Researcher: The target is a PadR family transcriptional regulator from Planctomycetota.

Target sequence: MPPRMADKLERDLSVGTAWLVVLAVIAGADEAIHGYEIARRLADDAPEGLSFKQGTLYPMLRAMEADGLIRSSLVPSTEGPARKCFVLTPDGRRVLSAWTDTWRRTSRWVNRIVGGLDAGR

Starting nanobody, numbered sequentially along the chain: QVQLQESGGGLVQAGGSLRLSCAASGQTSRVFSMGWFRQAPGKEREFVALIRLGSGITYYADSVQGRFTISRDNAETTVYLQMNSLKPEDTAVYYCAALQPFFPNMGLRISYWGQGTQVTVSS

Backbone model:
Amino acid sequence: MPPRMADKLERDLSVGTAWLVVLAVIAGADEAIHGYEIARRLADDAPEGLSFKQGTLYPMLRAMEADGLIRSSLVPSTEGPARKCFVLTPDGRRVLSAWTDTWRRTSRWVNRIVGGLDAGR
Amino acid sequence: QVQLQESGGGLVQAGGSLRLSCAASGQTSRVFSMGWFRQAPGKEREFVALIRLGSGITYYADSVQGRFTISRDNAETTVYLQMNSLKPEDTAVYYCAALQPFFPNMGLRISYWGQGTQVTVSS
Repeated sequence: MPPRMADKLERDLSVGTAWLVVLAVIAGADEAIHGYEIARRLADDAPEGLSFKQGTLYPMLRAMEADGLIRSSLVPSTEGPARKCFVLTPDGRRVLSAWTDTWRRTSRWVNRIVGGLDAGR
Repeated sequence: QVQLQESGGGLVQAGGSLRLSCAASGQTSRVFSMGWFRQAPGKEREFVALIRLGSGITYYADSVQGRFTISRDNAETTVYLQMNSLKPEDTAVYYCAALQPFFPNMGLRISYWGQGTQVTVSS
């Protein structure tokens, strides 16, 4: 594979992984979650090179909402203006389930092959 | 793995009605939408109707709009196609299809097909 094609594949995998973890964070919240809190939870233990700045996250949230995977609402706040918060839709839960299952299968397969490289010599 | 089983096909006179069913089994929680395609002899398989299992949003081909209704059961594992005002040109093998999101991108792909059920509309 040409080096430019390999770089494209790596970027596509990173984007897909980012969408999965964003959906998972929203699904794991006890209630509607603000974009700042999504970014904060994703920053915890994030792999090097995978960064969720607000300039990256909010376009993703807009795309997910346009696709019907999440829904936003304004949530009142006692300490300032209402905050834009997010929840998964029923369509979003089905996407999360499908991607989680595929990721688990893919990561197990990759880890088996890569783990063979680390096996004792 | 998802398996799809169609039923409800048959022979009907023009103007009549049929109801097709498609039951999904296996790992159905990852199916995003289900629907129907049809193939008449000598023609390519064409879209008929689709439903998002989560939201219930439906889509129809122009040729069946207003005559066909797609729906799903509460468990979201079976879809139905109610076909009213049938015409001879509706004669085809009807295939159930299940679409799932293709990881790592956001695209939807038809990932599973049923075996097909014959619908024949006589004049």

Modeller: All structures and outcomes here are computed predictions, and real binding may differ.

Researcher: What happens with G54->K in the nanobody's CDR2 together with P101->Y in CDR3?

Modeller: The pair is predicted to be very harmful. G54 originally grazes the target's P90, D91 and R94, while P101 rests on its V95, A98 and W99. The variant has no reliable pose. Both mutations add bulk, so crowding is plausible, but their effects cannot be separated.

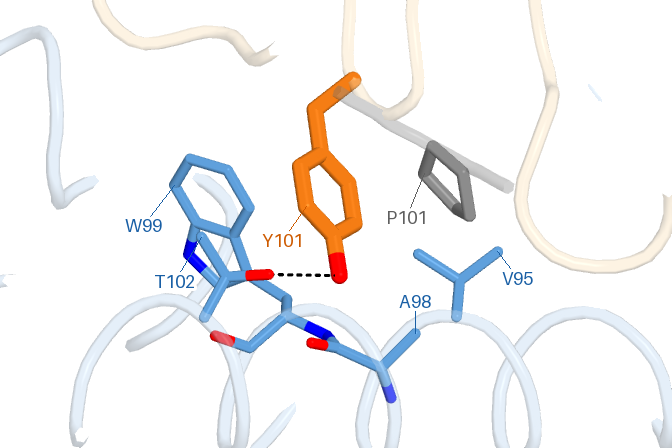
P101->Y by target V95, A98, W99 and T102, with the old side chain gray, the new one orange and target residues blue. Dashes in these pictures mark polar contacts in a single prediction; a bond that most other predictions lack is treated as absent in the text.

Researcher: How about L53->Y in CDR2?

Modeller: It is predicted to be harmful. Leucine lies against the target's R94, and with tyrosine the nanobody cannot be placed confidently. A broad, rigid ring may fit that arginine less well.

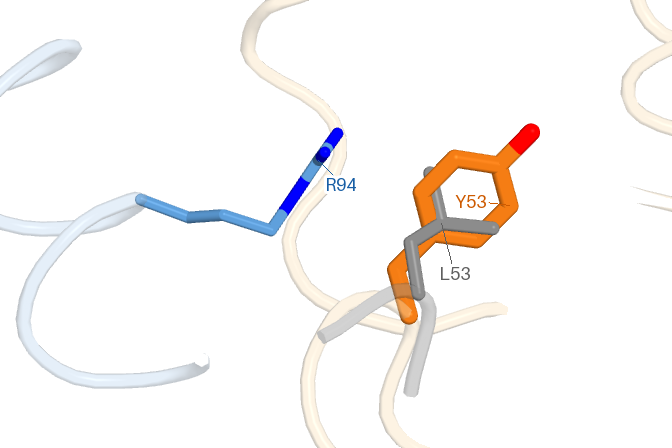
L53->Y beside target R94.

Researcher: And R30->L in CDR1 with F103->L in CDR3?

Modeller: That combination is predicted to be deleterious. R30 touches the target's A98 and forms a salt bridge with its D101, though close to its positive R105. F103 sits against target G16, W99 and T102. The variant gives up a charge and an aromatic ring, and either loss could underlie its uncertain pose.

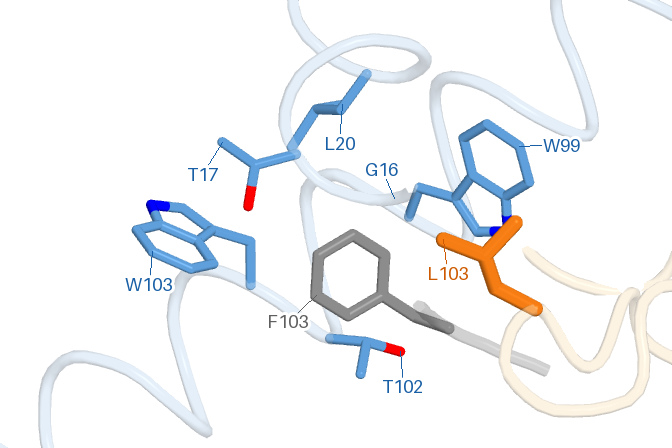
F103->L overlaid on the earlier pose, near target G16, W99 and T102.

Researcher: What does R30->T do alone?

Modeller: It is predicted to be strongly deleterious, leaving no dependable pose. Threonine is short and uncharged, so it cannot keep the salt bridge to target D101, which this design may rely on.

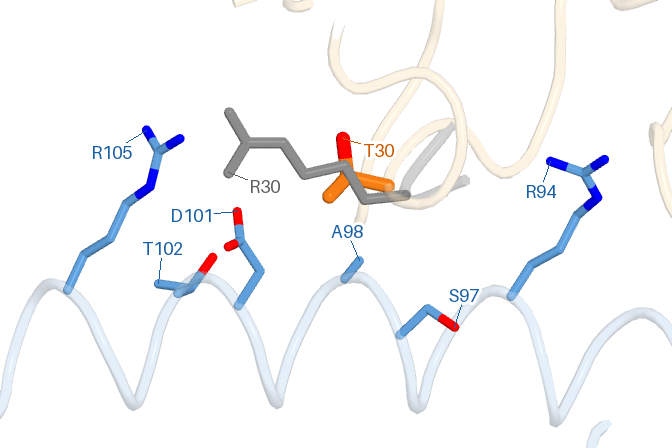
R30->T overlaid on the earlier pose, near target A98, D101 and R105.

Researcher: What about N105->S in CDR3?

Modeller: This one is predicted to be neutral. Asparagine has no consistent target contact, and serine only brushes the target's W99, so little is apparently at stake. The starting design remains the current lead.

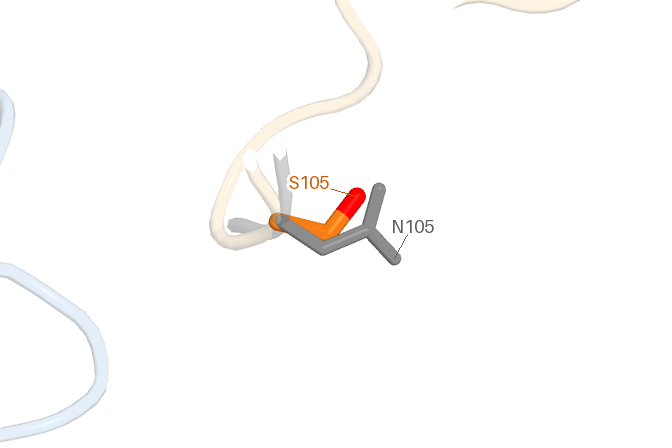
N105->S, with no target residue near enough to draw.

Researcher: How does V31->Y in CDR1 fare?

Modeller: The prediction is that it is harmful. V31 hydrogen-bonds through its backbone to the target's R94. Tyrosine has the same backbone, yet the pose becomes unreliable, perhaps because the ring needs more room than the loop has.

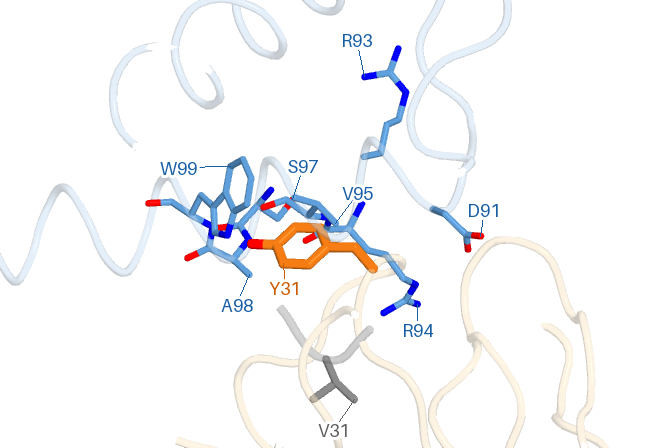
V31->Y overlaid on the earlier pose, near target R94, V95 and A98.

Researcher: Suppose V31->A is paired with G54->L?

Modeller: Together they are predicted to be very harmful, with no convincing placement. Alanine trims the residue whose backbone holds target R94, while leucine adds bulk where glycine skims target P90, D91 and R94. Either could be responsible.

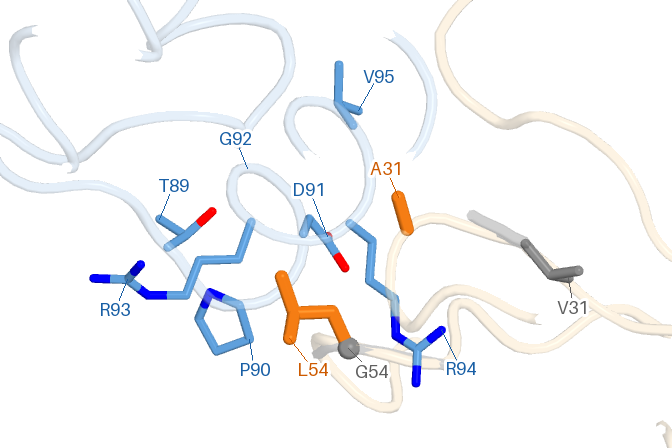
G54->L and V31->A overlaid on the earlier pose, near target P90, D91 and R94.

Researcher: What comes of F32->Q in CDR1?

Modeller: It is predicted to be highly deleterious. The phenylalanine ring covers the target's D91 and V95, and the variant has no trustworthy pose. Polar, flexible glutamine is probably a poor partner for the nonpolar valine.

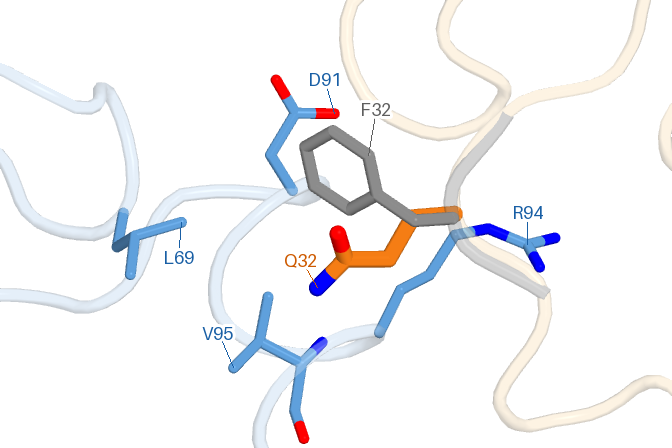
F32->Q overlaid on the earlier pose, near target L69, D91 and V95.

Researcher: And F102->I in CDR3?

Modeller: That mutation is predicted to be beneficial, and the variant becomes the current lead. Both side chains only graze the target's W99. The gains lie nearby: the nanobody's P104 now meets target G16, and its M106 reaches target D67 and L69. The smaller, branched residue may let the loop settle differently.

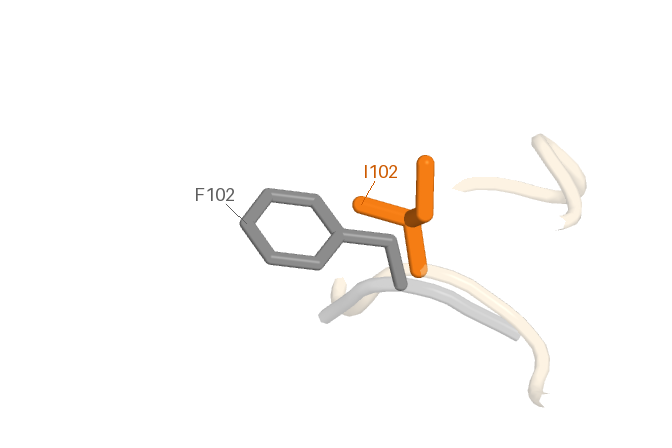
F102->I, with no target residue within drawing range.

Researcher: With I102 in place, what does T28->G in CDR1 do?

Modeller: It is predicted to be harmful. The backbone hydrogen bond to target R94 survives, but the nanobody's P104 loses touch with target G16. Glycine might loosen CDR1, though the contacts do not explain that distant loss.

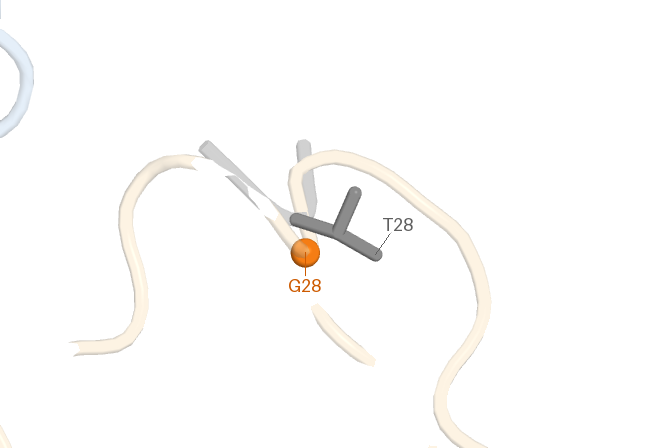
T28->G, shown without target residues because none is close enough.

Researcher: What about its neighbour, S29->P?

Modeller: Proline there is predicted to be strongly deleterious, and the pose is uncertain. Serine makes only glancing contact with target R94, S97 and A98. However, the nanobody's T28 and V31 both hold R94 by their backbones, and proline may distort the stretch between them.

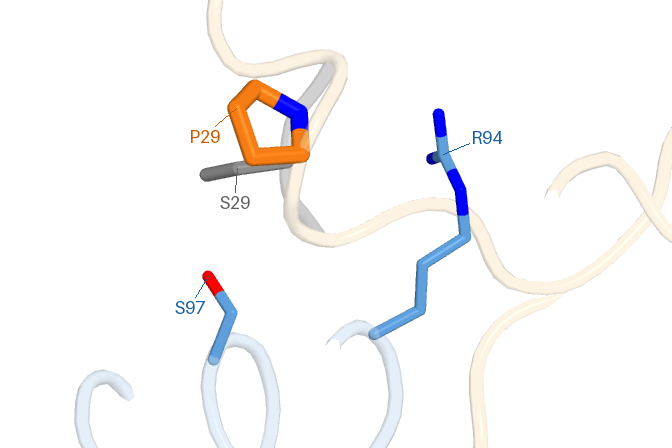
S29->P beside target R94 and S97.

Researcher: How does L53->S compare with the current lead?

Modeller: It is predicted to be very harmful, with no reliable placement. Serine is probably too small and polar to replace leucine against target R94. Since tyrosine also loses, a medium-sized nonpolar side chain seems to suit this spot.

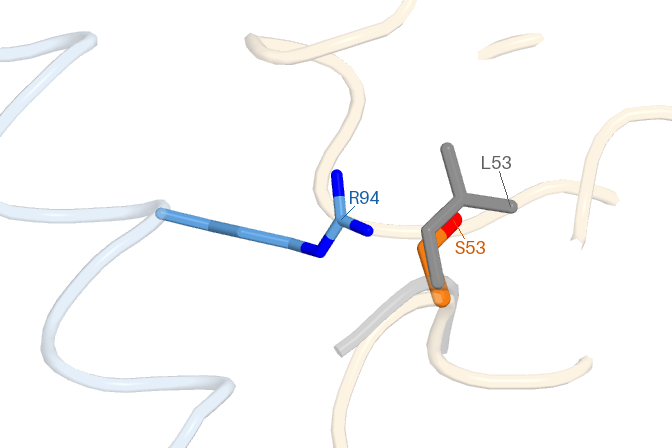
L53->S next to target R94.

Researcher: And G54->W?

Modeller: Tryptophan is predicted to be severely deleterious and gives no credible pose. Glycine already skims target P90, D91 and R94, so there may be little space for a side chain. That fits the lysine and leucine variants too, although only this one isolates the position.

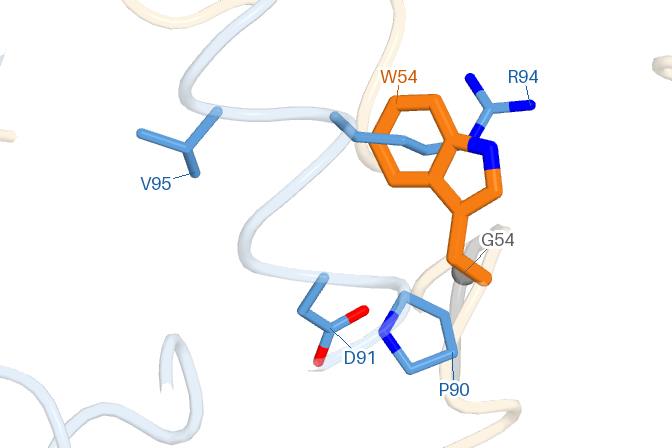
G54->W overlaid on the earlier pose, near target P90, D91, R94 and V95.

Researcher: What if CDR3 takes I102->P?

Modeller: That is predicted to be harmful. Isoleucine hardly touches target W99, so lost packing is an unlikely reason for the doubtful pose. A second proline straight after the nanobody's P101 may restrict the loop's shape.

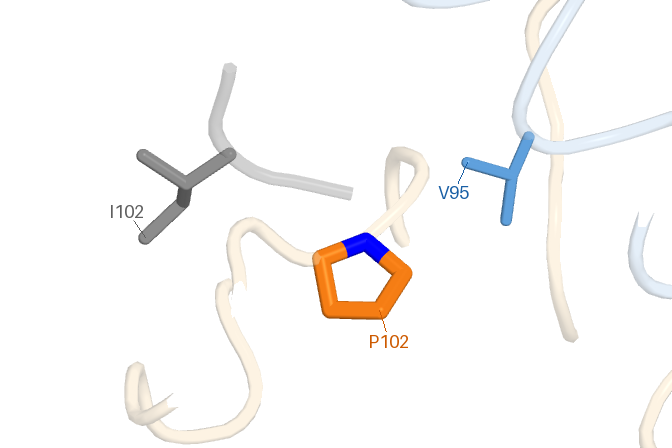
I102->P overlaid on the earlier pose, near target V95.

Researcher: What is the effect of S55->R in CDR2?

Modeller: It is predicted to be very deleterious. Serine hydrogen-bonds to the target's D91 through both backbone and side chain. Arginine might seem a natural partner for aspartate, but no dependable pose emerges. It may be too long, and the nanobody's R52 already pairs with that charge.

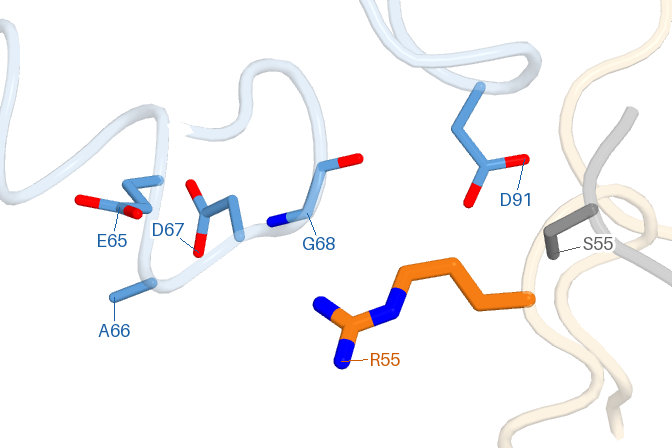
S55->R near target E65, D67 and D91.

Researcher: And P104->N in CDR3?

Modeller: This is predicted to be helpful, making the variant the current lead. Proline simply rests on target G16. Asparagine lies against target G16, T17 and W19 and hydrogen-bonds to the backbone of V15, G16, A18, W19 and L20. Its amide can both donate and accept hydrogen bonds, which probably suits this helical stretch. The nanobody's I102 also gains a backbone hydrogen bond to target W99, and its M106 reaches target M64.

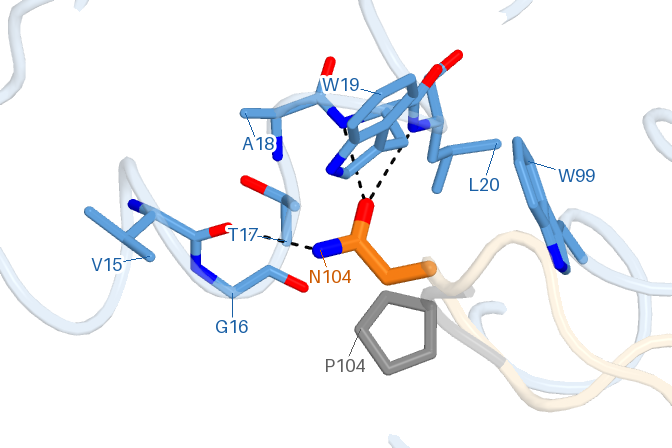
P104->N among target V15, G16, T17, A18, W19 and L20.

Researcher: Keeping I102 and N104, what about V31->P with P101->S?

Modeller: The two are predicted to be strongly harmful, leaving the placement uncertain. Proline lacks a backbone NH and could upset V31's hydrogen bond to target R94. Serine removes the ring that P101 sets against target V95 and A98. Neither can be singled out.

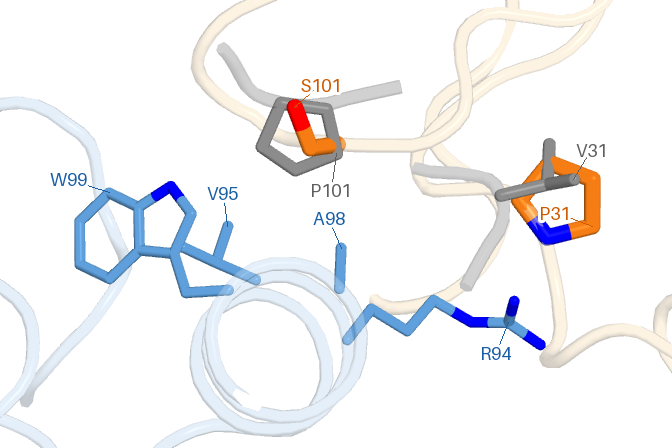
P101->S and V31->P overlaid on the earlier pose, near target R94, V95, A98 and W99.

Researcher: How does the current lead respond to R30->T together with N105->S?

Modeller: The pair is predicted to be beneficial and is carried forward. T30 still touches target A98 and D101 but lacks the salt bridge, and S105 brushes target W99 just as asparagine does in this background. The nanobody also loses a salt bridge from framework E76 to target R94, and N104's hydrogen bond to target A18. These contacts do not explain the gain, and neither mutation can take the credit. R30->T is very harmful in the starting design, so perhaps the altered CDR3 makes arginine dispensable.

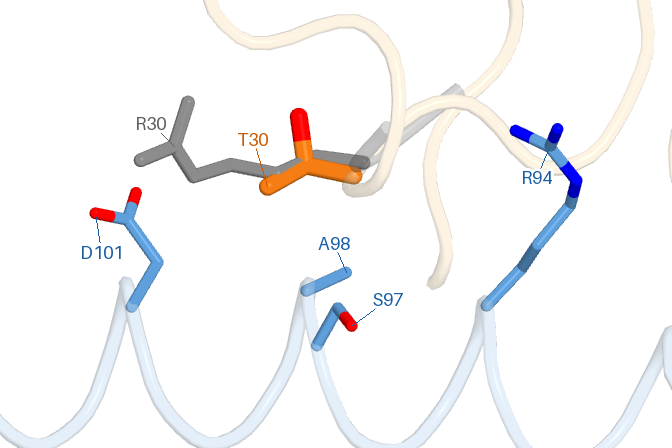
R30->T near target R94, S97, A98 and D101.

Researcher: Which design is best overall?

Modeller: The one carrying R30->T, F102->I, P104->N and N105->S. It is predicted to be far better than the start, with moderate confidence in its interface.

Its sequence: QVQLQESGGGLVQAGGSLRLSCAASGQTSTVFSMGWFRQAPGKEREFVALIRLGSGITYYADSVQGRFTISRDNAETTVYLQMNSLKPEDTAVYYCAALQPIFNSMGLRISYWGQGTQVTVSS

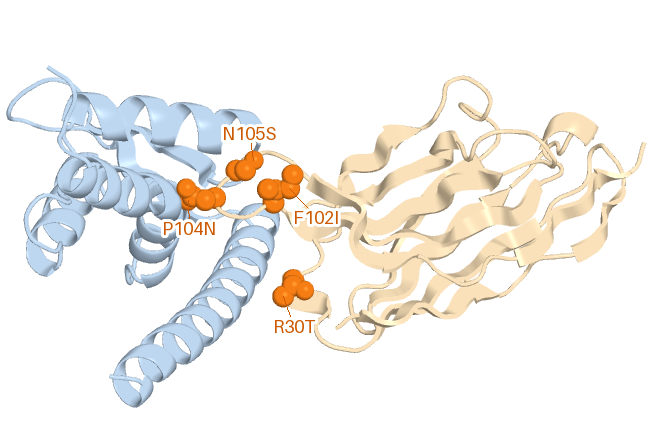
The whole final complex, with the target pale blue, the nanobody pale orange and side chains that differ from the start as orange spheres.

Researcher: What does this target want from a binder?

Modeller: The predictions favor a close fit to the target helix bearing D91, R94 and V95. The nanobody holds R94 with the backbones of T28 and V31 and a medium-sized nonpolar L53. It meets D91 with positive R52 and small, polar S55, and covers V95 with aromatic F32 and compact P101.

In CDR3, they favor branched I102 and an amide at 104 for the target backbone from V15 to L20. Aromatic F103 lies against target L20, W99, T102 and W103, and nonpolar M106 against target W19, M64, D67 and L69.

They disfavor bulk at nanobody positions 31, 54 and 55, proline at 29 or 102, glycine at 28, glutamine at 32, and serine or tyrosine at 53. Whether position 30 needs a positive charge appears to depend on the rest of the design.